Learning a glycosyltransferase surface, one substitution at a time

Target, a glycosyltransferase from Chloroflexota (possibly one domain of it): MTRRALIVMAKQPVAGQTKTRLSPPLSPSEAAELYTCLLLDTLEAVRDAARQLTLRPFIAFYPAQGQSEFQALAPDFQLLAQRGYNLSERLSGALLSVQKQGYDQVTAINSDSPALPATFLVQAYSELNDPGVDIVLGPCDDGGYYLIGWKRPYPNLVRDVTMSTPTVLADTVAMALDIGLRVAMLPHWYDVDDAAALSRLQASGHAGQHVKEFIGRSQPNL
Starting binder, a 63-residue minibinder: MKEEERELIIELVRKAIELYDKSDEDYVYLKRDNVEVYIAEGYLIVQVGNKVYLFRLPERKKR

Computed backbone of the complex, before any changes:
């Protein structure tokens, strides 16, 4: 029986530290609240995927002091603290930590992708079931990825890529192909990190329930 | 490979390169049918169905 794990990479929301590129037009507390809504909608997408296939959901949270908040927020998810000085170390460490627990297929996703379809999450594991696939990536509009997954750990694909650049996806694909790995790509999606993406979210009419309620609270200062 | 598919790949790649070269975008993504094209600094990725191809590009001339 294939053992599947899905890791949500999450941060404790802090006004003035969370989603700061959205301030303006949002206030610092509104930006932190929007992140919380994006996170809650991401957790619902994961729960929906878990109803469709057997998987163990995790939250890799940051900072370590936030454990009790995440325990209360998502008691149905297994928690692990992110460790490392940068995103590359924290992401690769989370993937390895979960892989060491004996999972056959491990994915990690961000928590910034609005209305991320649960079918994309299910597709990731379907791709990994193919013996002709070594890794799966979910591409983002910013040139990064919203999902990375594998069935054997390849930590250098994360650790040796400079994160937060428009070349993250391409760098990762290039490194994977250079060592003979076969890559599957999920449908393209986006995250909400700046005013343009926020405007796209509002215009799309496609938001998860928590984000919809956030937007509907009498036309925030957008 | 079907001639129609080859023509679509050529057309979409050409369009993606034109958009990337003429804009200030750091990343270009286009999709039509089963063909997807991704461009970032130094790279062109073409996906046809479940096959992924990567090509290295010269650096974009700054405007």
């Amino acid at each position: 029986m294939t053992r599947r794990a899905l890791i949500v990479m999450a941060k404790q929301p802090v006004a003035g530290q969370t989603k700061t590129r959205l301030s303006p037009p949002l206030s610092p507390s509104e930006a932190a609240e929007l992140y919380t809504c994006l996170l809650l909608d991401t957790l619902e997408a994961v729960r929906d995927a878990a109803r469709q296939l057997t998987l163990r959901p995790f939250i890799a949270f940051y900072p370590a002091q936030g454990q009790s908040e995440f325990q209360a927020l998502a008691p149905d998810f297994q928690l692990l603290a992110q460790r490392g000085y940068n995103l590359s170390e924290r992401l690769s460490g989370a993937l390895l930590s979960v892989q060491k627990q004996g999972y056959d297929q491990v994915t990690a996703i961000n928590s910034d992708s609005p209305a991320l379809p649960a079918t994309f999450l299910v597709q990731a594991y379907s791709e990994l079931n193919d013996p002709g696939v070594d890794i799966v990536l979910g591409p983002c509009d910013d040139g990064g990825y919203y999902l990375i997954g594998w069935k054997r750990p390849y930590p250098n694909l994360v650790r040796d890529v400079t994160m937060s650049t428009p070349t993250v996806l391409a760098d990762t694909v290039a490194m994977a192909l250079d060592i003979g790995l076969r890559v599957a790509m999920l449908p393209h999606w986006y995250d909400v990190d700046d005013a343009a993406a926020l405007s796209r979210l509002q215009a799309s009419g496609h938001a998860g329930q928590h984000v919809k309620e956030f937007i509907g609270r009498s036309q925030p200062n957008l | 490979m079907k001639e129609e598919e080859r023509e679509l790949i050529i057309e979409l790649v050409r369009k993606a390169i034109e958009l990337y070269d003429k804009s200030d975008e750091d990343y270009v993504y286009l999709k039509r049918d089963n063909v997807e094209v991704y461009i970032a600094e130094g790279y062109l990725i073409v996906q046809v169905g479940n096959k992924v191809y990567l090509f290295r590009l010269p650096e974009r001339k700054k405007r």

Every structure described here was modelled, and whether a substitution helped or hurt binding was likewise computed, never tested in the lab.

The target's site mixes greasy and acidic features. Its nonpolar part includes P139, L169, A170, V173, A174 and M185. Around that lie the acidic residues E127, D130, D141, D142, D171 and D178, with P166, T167 and H188 also within the site. The starting binder met this surface mainly with its strands. Y38, Y43, I45 and L54 covered nonpolar ground, Y27 and Y29 reached H188, A40 sat against T167, and R56 formed a salt bridge with D178. Two more residues, D26 and Q47, touched P166 and M185. Each mutant below carried one substitution in the running best, meaning the best-predicted design up to that point.

The first mutant was Y38M. Y38, on the binder's second strand, lay against the target's P139, L169 and M185. Y38M, when placed in the running best, was predicted to shift binding to the target unfavorably, and by a large margin. The model no longer settled on a reliable placement for the binder, so M38's contacts can't be read. Methionine is nonpolar but has no aromatic ring, and losing that ring may be what hurt. The starting design stayed the running best.

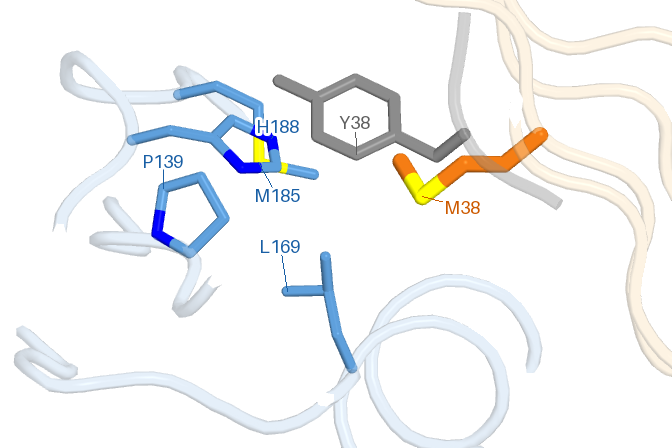
Close-up of Y38M, with the old side chain in gray, the new one in orange and the target's P139, L169, M185 and H188 in blue. Here and below, any dashes link polar atoms that lie close in one sampled model; some don't hold up in repeat predictions, and the text doesn't count them.

Next came K31S, on the first strand. K31 had no lasting contact with the target. The affinity flag predicted for K31S was down, and far down. The binder's placement became uncertain here too. Because K31 touched nothing on the target, the contacts don't explain so large a predicted loss. The running best did not change.

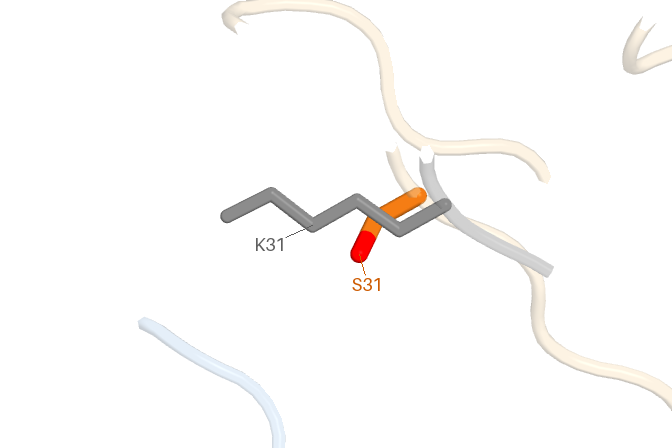
Close-up of K31S, where no target residue is close enough to be drawn.

K51Y changed a residue on the fourth strand that also had no lasting contact with the target. After K51Y, the binder was predicted to show a large loss in affinity relative to the running best. No dependable pose came out of the modelling, and the contacts again give no reason. The substitution did trade a positive charge for an aromatic ring, but nothing shows which part of that mattered. K51 was kept.

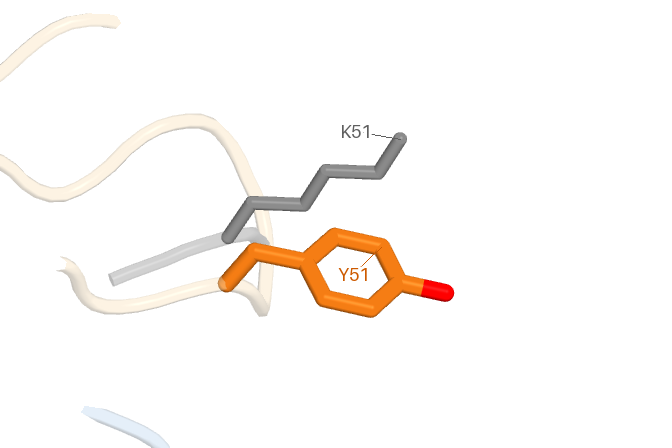
Close-up of K51Y, where no target residue is close enough to be drawn.

N50R fell next door, in the loop just before the fourth strand. N50 had no lasting contact with the target. In the event of N50R, affinity for the target was expected to increase, a plain gain. R50 formed salt bridges with the target's E127 and D130. Arginine's positive charge probably suits this acidic patch, which a neutral asparagine had left unused. N50R was carried forward and became the running best.

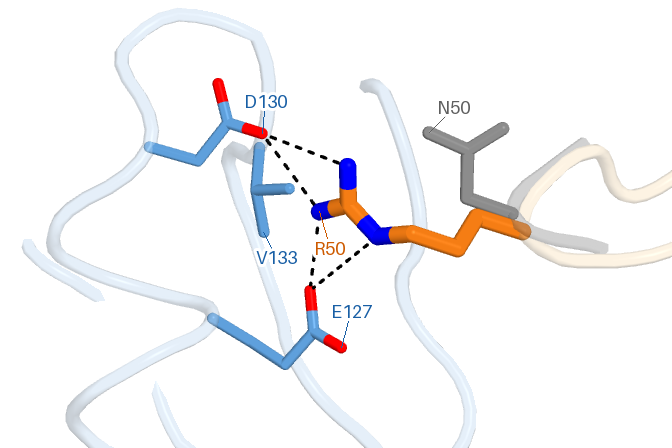
Close-up of N50R, with the target's E127, D130 and V133 drawn.

K31E returned to the first strand, this time reversing the lysine's charge. K31 still had no lasting contact with the target. What happened to predicted binding with K31E was that it went down, a plain loss. E31 made no lasting contact either. Losing a positive charge near an acidic site could contribute, but charge alone would make glutamate worse than serine, and the predictions ran the other way. The cause stays open, and K31 remained.

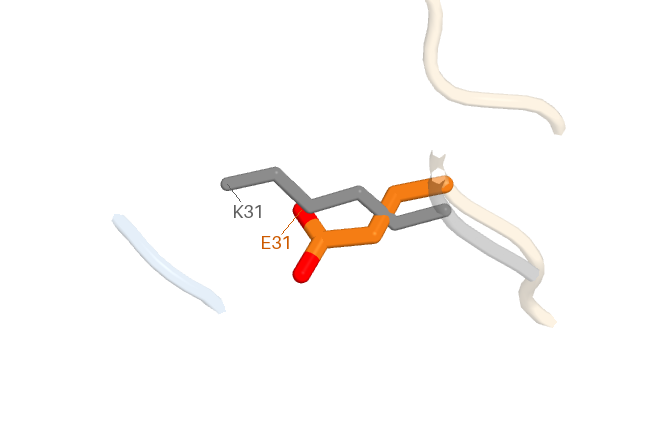
Close-up of K31E, where no target residue is close enough to be drawn.

Y43N altered the third strand. Y43 sat against the target's A170, D171 and A174 and shared a hydrogen bond with D171. Y43N, when placed in the running best, was predicted to shift binding unfavorably, again by a large margin. The modelled pose could not be trusted, so no new contacts can be listed. Asparagine is polar but much smaller than tyrosine and has no ring, so it probably could not cover the two alanines as well. Y43 was retained.

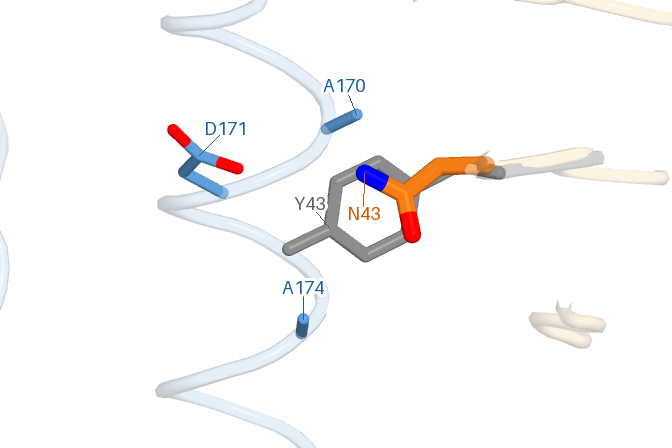
Close-up of Y43N, with the target's A170, D171 and A174 drawn.

R50F revisited the loop residue that now made salt bridges with the target's E127 and D130. The predicted affinity flag for R50F was down, a large drop. The model could not place this mutant with confidence. Phenylalanine is bulky but uncharged, so it cannot form those salt bridges, which is the likeliest reason for the loss. R50 stayed in the running best.

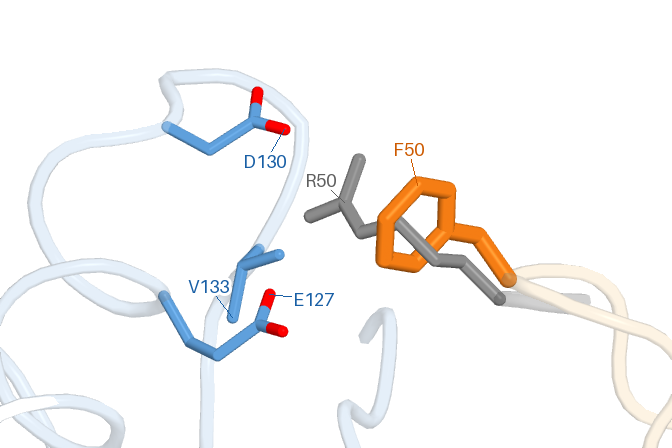
Close-up of R50F, laid onto the earlier design's pose, with the target's E127, D130 and V133 drawn.

L57I swapped one nonpolar side chain for another of the same size, in the loop after the fourth strand. L57 had no lasting contact with the target. After L57I, the binder was predicted to show a gain in affinity over the running best, a plain one. I57 made no lasting contact either, so the interface doesn't explain the gain. An effect within the binder itself is possible but unproven. L57I was carried forward alongside N50R.

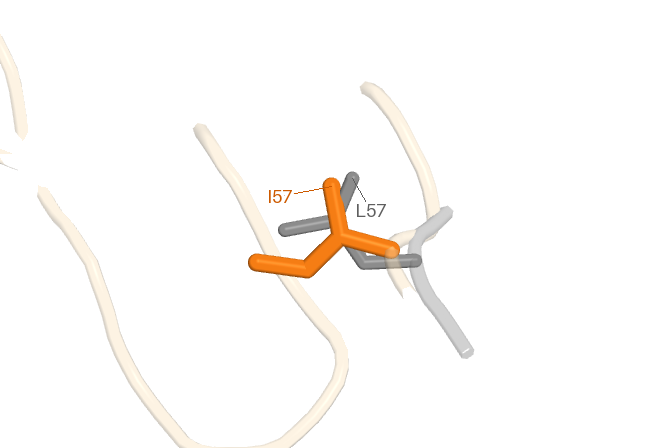
Close-up of L57I, where no target residue is close enough to be drawn.

I45L made the reverse kind of swap on the third strand, where I45 lay against the target's A170 and V173. In the event of I45L, affinity for the target was expected to decrease, and by a lot. The binder's position could no longer be modelled reliably. Leucine matches isoleucine in size and greasiness but branches differently, so the shape of the side chain may matter here. I45 was kept.

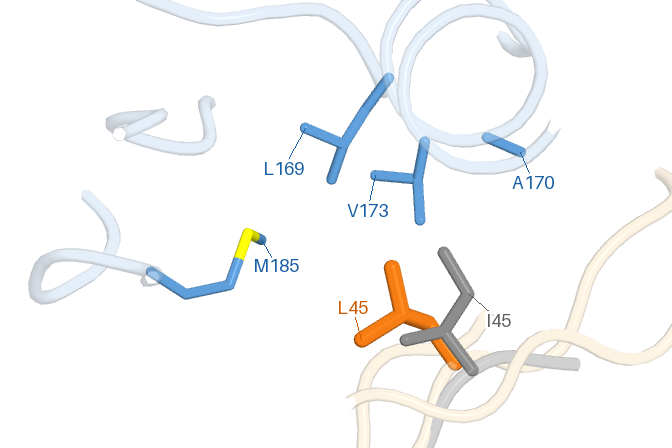
Close-up of I45L, with the target's L169, A170, V173 and M185 drawn.

Y27W changed a loop residue just ahead of the first strand. Y27 touched the target's D141, D142, G143 and H188, with a hydrogen bond to H188. What happened to predicted binding with Y27W was that it went down, a large fall. W27 still touched D141, D142 and G143, but both the contact and the hydrogen bond with H188 were gone. Tryptophan keeps an aromatic face but lacks tyrosine's hydroxyl, so the lost link to H188 is the probable cause. The running best kept Y27.

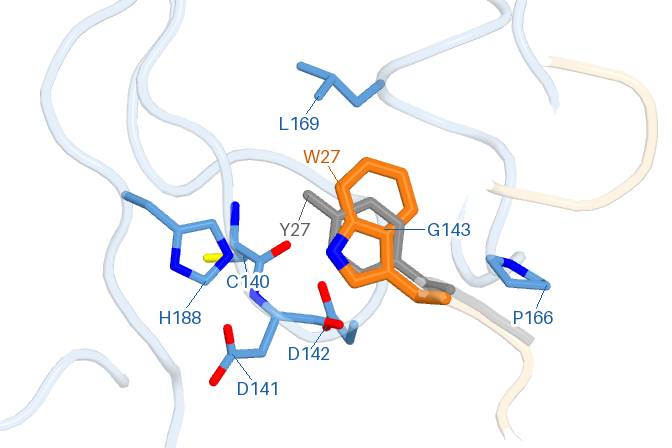
Close-up of Y27W, with the target's C140, D141, D142, G143, P166, L169 and H188 drawn.

Y29L tested the neighboring tyrosine, on the first strand, which rested against the target's H188. Y29L, when placed in the running best, was predicted to shift binding unfavorably by a large margin. No trustworthy pose was found. Leucine is nonpolar but not aromatic, and an aromatic ring may be the better partner for a histidine. Y29 stayed.

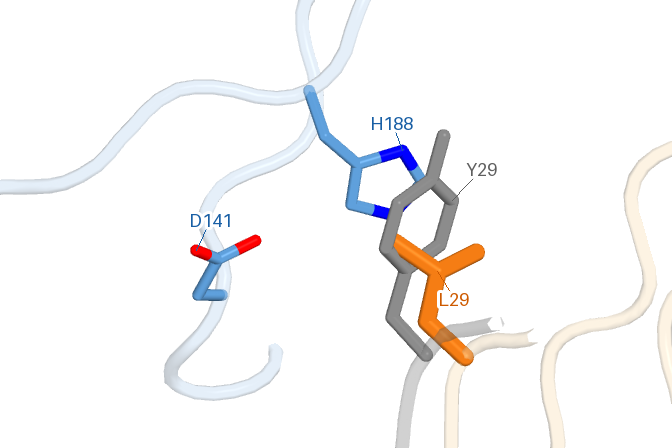
Close-up of Y29L, with the target's D141 and H188 drawn.

R56K replaced one positive side chain with another on the fourth strand, where R56 formed a salt bridge with the target's D178. The predicted affinity flag for R56K was down, a plain loss. K56 made no lasting contact with the target. Positive charge alone was evidently not enough in the model, and arginine's larger charged group may hold D178 more readily. R56 was retained.

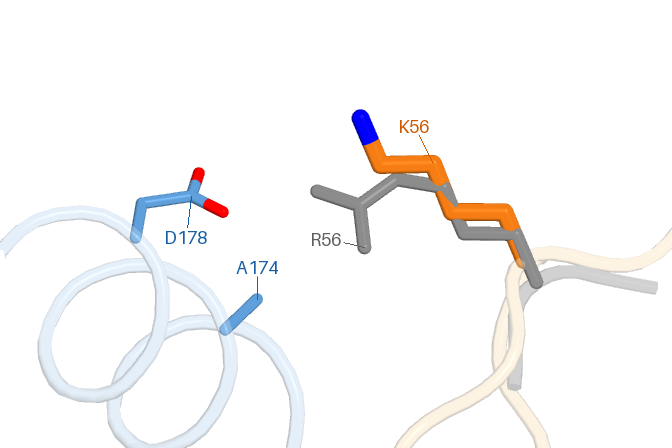
Close-up of R56K, with the target's A174 and D178 drawn.

Y38W went back to the second-strand tyrosine that covered the target's P139, L169 and M185, now with a larger aromatic. After Y38W, the binder was predicted to show a large loss in affinity relative to the running best. W38 kept P139 and L169 but lost M185. With methionine also predicted to do badly here, the site seems to favor a ring, but one no bulkier than tyrosine's. Y38 remained.

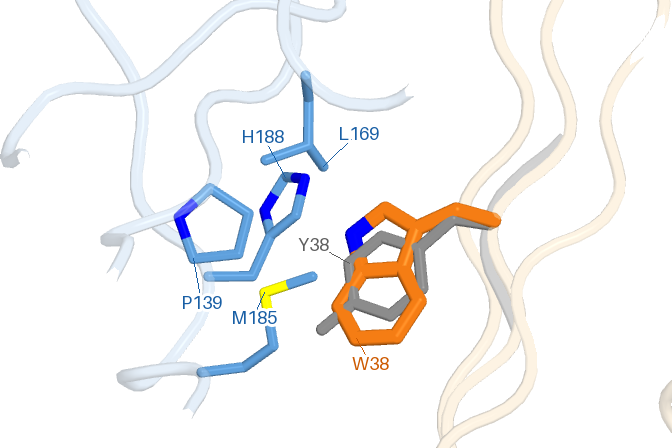
Close-up of Y38W, with the target's P139, L169, M185 and H188 drawn.

E41P changed the loop residue after the second strand. E41 made only marginal contact with the target's T167. In the event of E41P, affinity for the target was expected to increase, a plain gain. P41 lay against both P166 and T167. A compact, nonpolar proline probably suits P166 better than a charged glutamate does. E41P joined N50R and L57I in the running best.

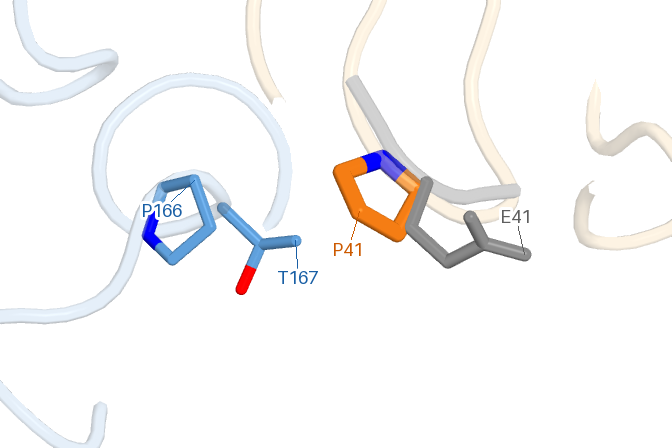
Close-up of E41P, with the target's P166 and T167 drawn.

I45L was then repeated in this updated background, with I45 still against the target's A170 and V173. What happened to predicted binding with I45L was that it went down again, this time a plain loss rather than a large one. A pose could now be read, and L45 touched V173 but no longer A170. That fits the earlier suspicion that leucine's shape suits this spot less well. I45 was kept once more.

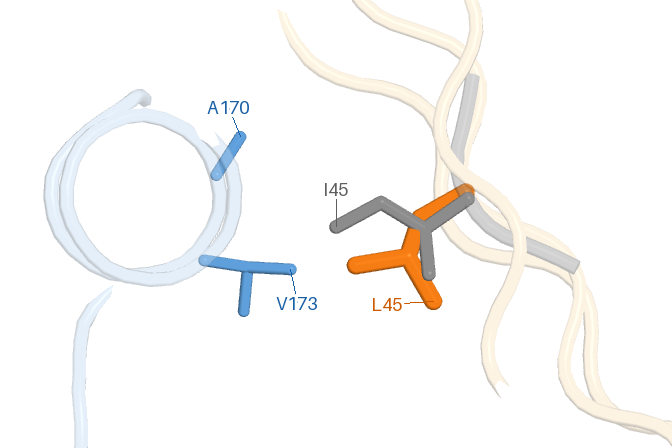
Close-up of I45L in the updated running best, with the target's A170 and V173 drawn.

A40E put a long, charged side chain on the second strand, where the small A40 sat against the target's T167. A40E, when placed in the running best, was predicted to shift binding unfavorably by a large margin. The model gave no reliable placement. Glutamate's size, its negative charge, or both could be at fault in this close-fitting spot. A40 stayed.

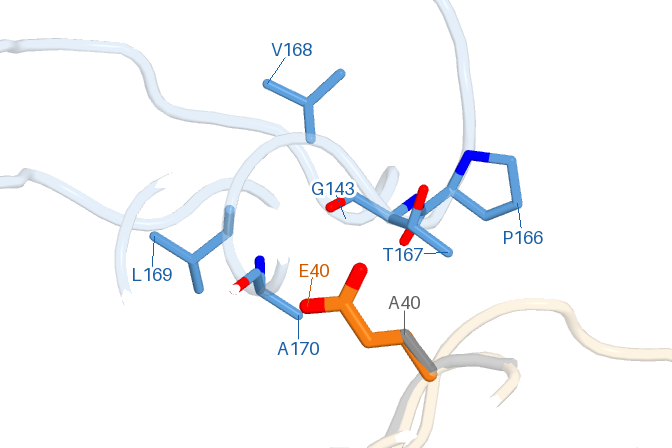
Close-up of A40E, laid onto the earlier design's pose, with the target's G143, P166, T167, V168, L169 and A170 drawn.

K62E reversed a charge near the binder's C-terminal end, where K62 had no lasting contact with the target. The predicted affinity flag for K62E was flat. E62 made no lasting contact either, in keeping with a residue that takes little part in binding. The running best was left as it was.

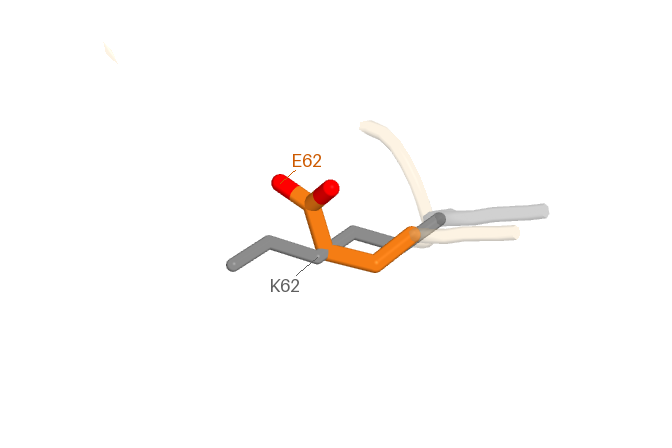
Close-up of K62E, where no target residue is close enough to be drawn.

A40S offered a gentler change at the alanine beside the target's T167. After A40S, the binder was predicted to show parity in affinity with the running best. S40 still touched T167. Serine is nearly as small as alanine, so the model seems to accept a little polarity here as long as the side chain stays small. With no predicted gain, A40 was kept.

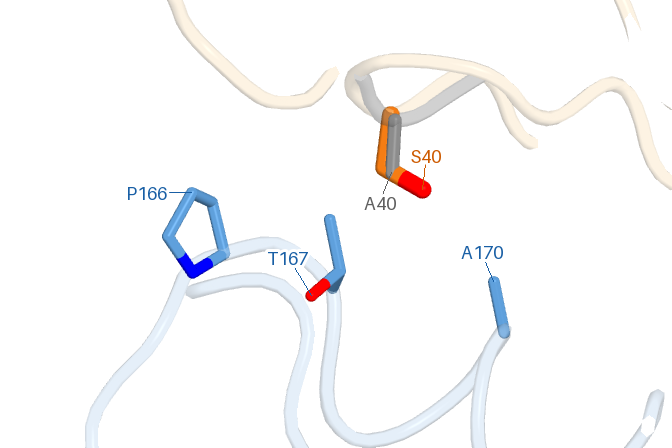
Close-up of A40S, with the target's P166, T167 and A170 drawn.

The overall best was therefore the mutant combining N50R, E41P and L57I, predicted to bind far better than the starting design.

Final binder: MKEEERELIIELVRKAIELYDKSDEDYVYLKRDNVEVYIAPGYLIVQVGRKVYLFRIPERKKR

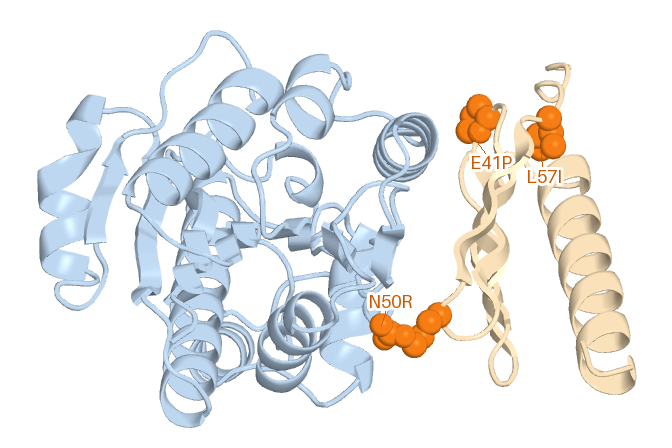
The whole final complex, with the target in pale blue, the binder in pale orange and the side chains that differ from the start as orange spheres.

What do the predictions favor against this target? Tyrosines carry much of the interface. Y27 and Y29 meet H188, Y38 covers P139, L169 and M185, and Y43 pairs with D171 while covering A170 and A174. Every replacement tried at these four positions was predicted to cost a great deal, including tryptophan at 27 and 38. Position 45 favors isoleucine over leucine, against A170 and V173.

At the acidic edges, arginine is the side chain to want: R50 for E127 and D130, R56 for D178. Lysine was a weaker predicted substitute at 56, and an uncharged phenylalanine failed badly at 50. Beside T167, position 40 should stay small, and position 41 favors proline over glutamate.

The things to avoid are non-aromatic or oversized replacements for the tyrosines, a large acidic side chain at 40, and the loss of arginine at the acidic edges. Residues that touch nothing still deserve care. Changes at K31 and K51 were predicted to hurt and L57I to help, for reasons the contacts don't reveal. D26, Q47 and L54 also touch the target, but they were never varied, so their importance remains untested even in the model.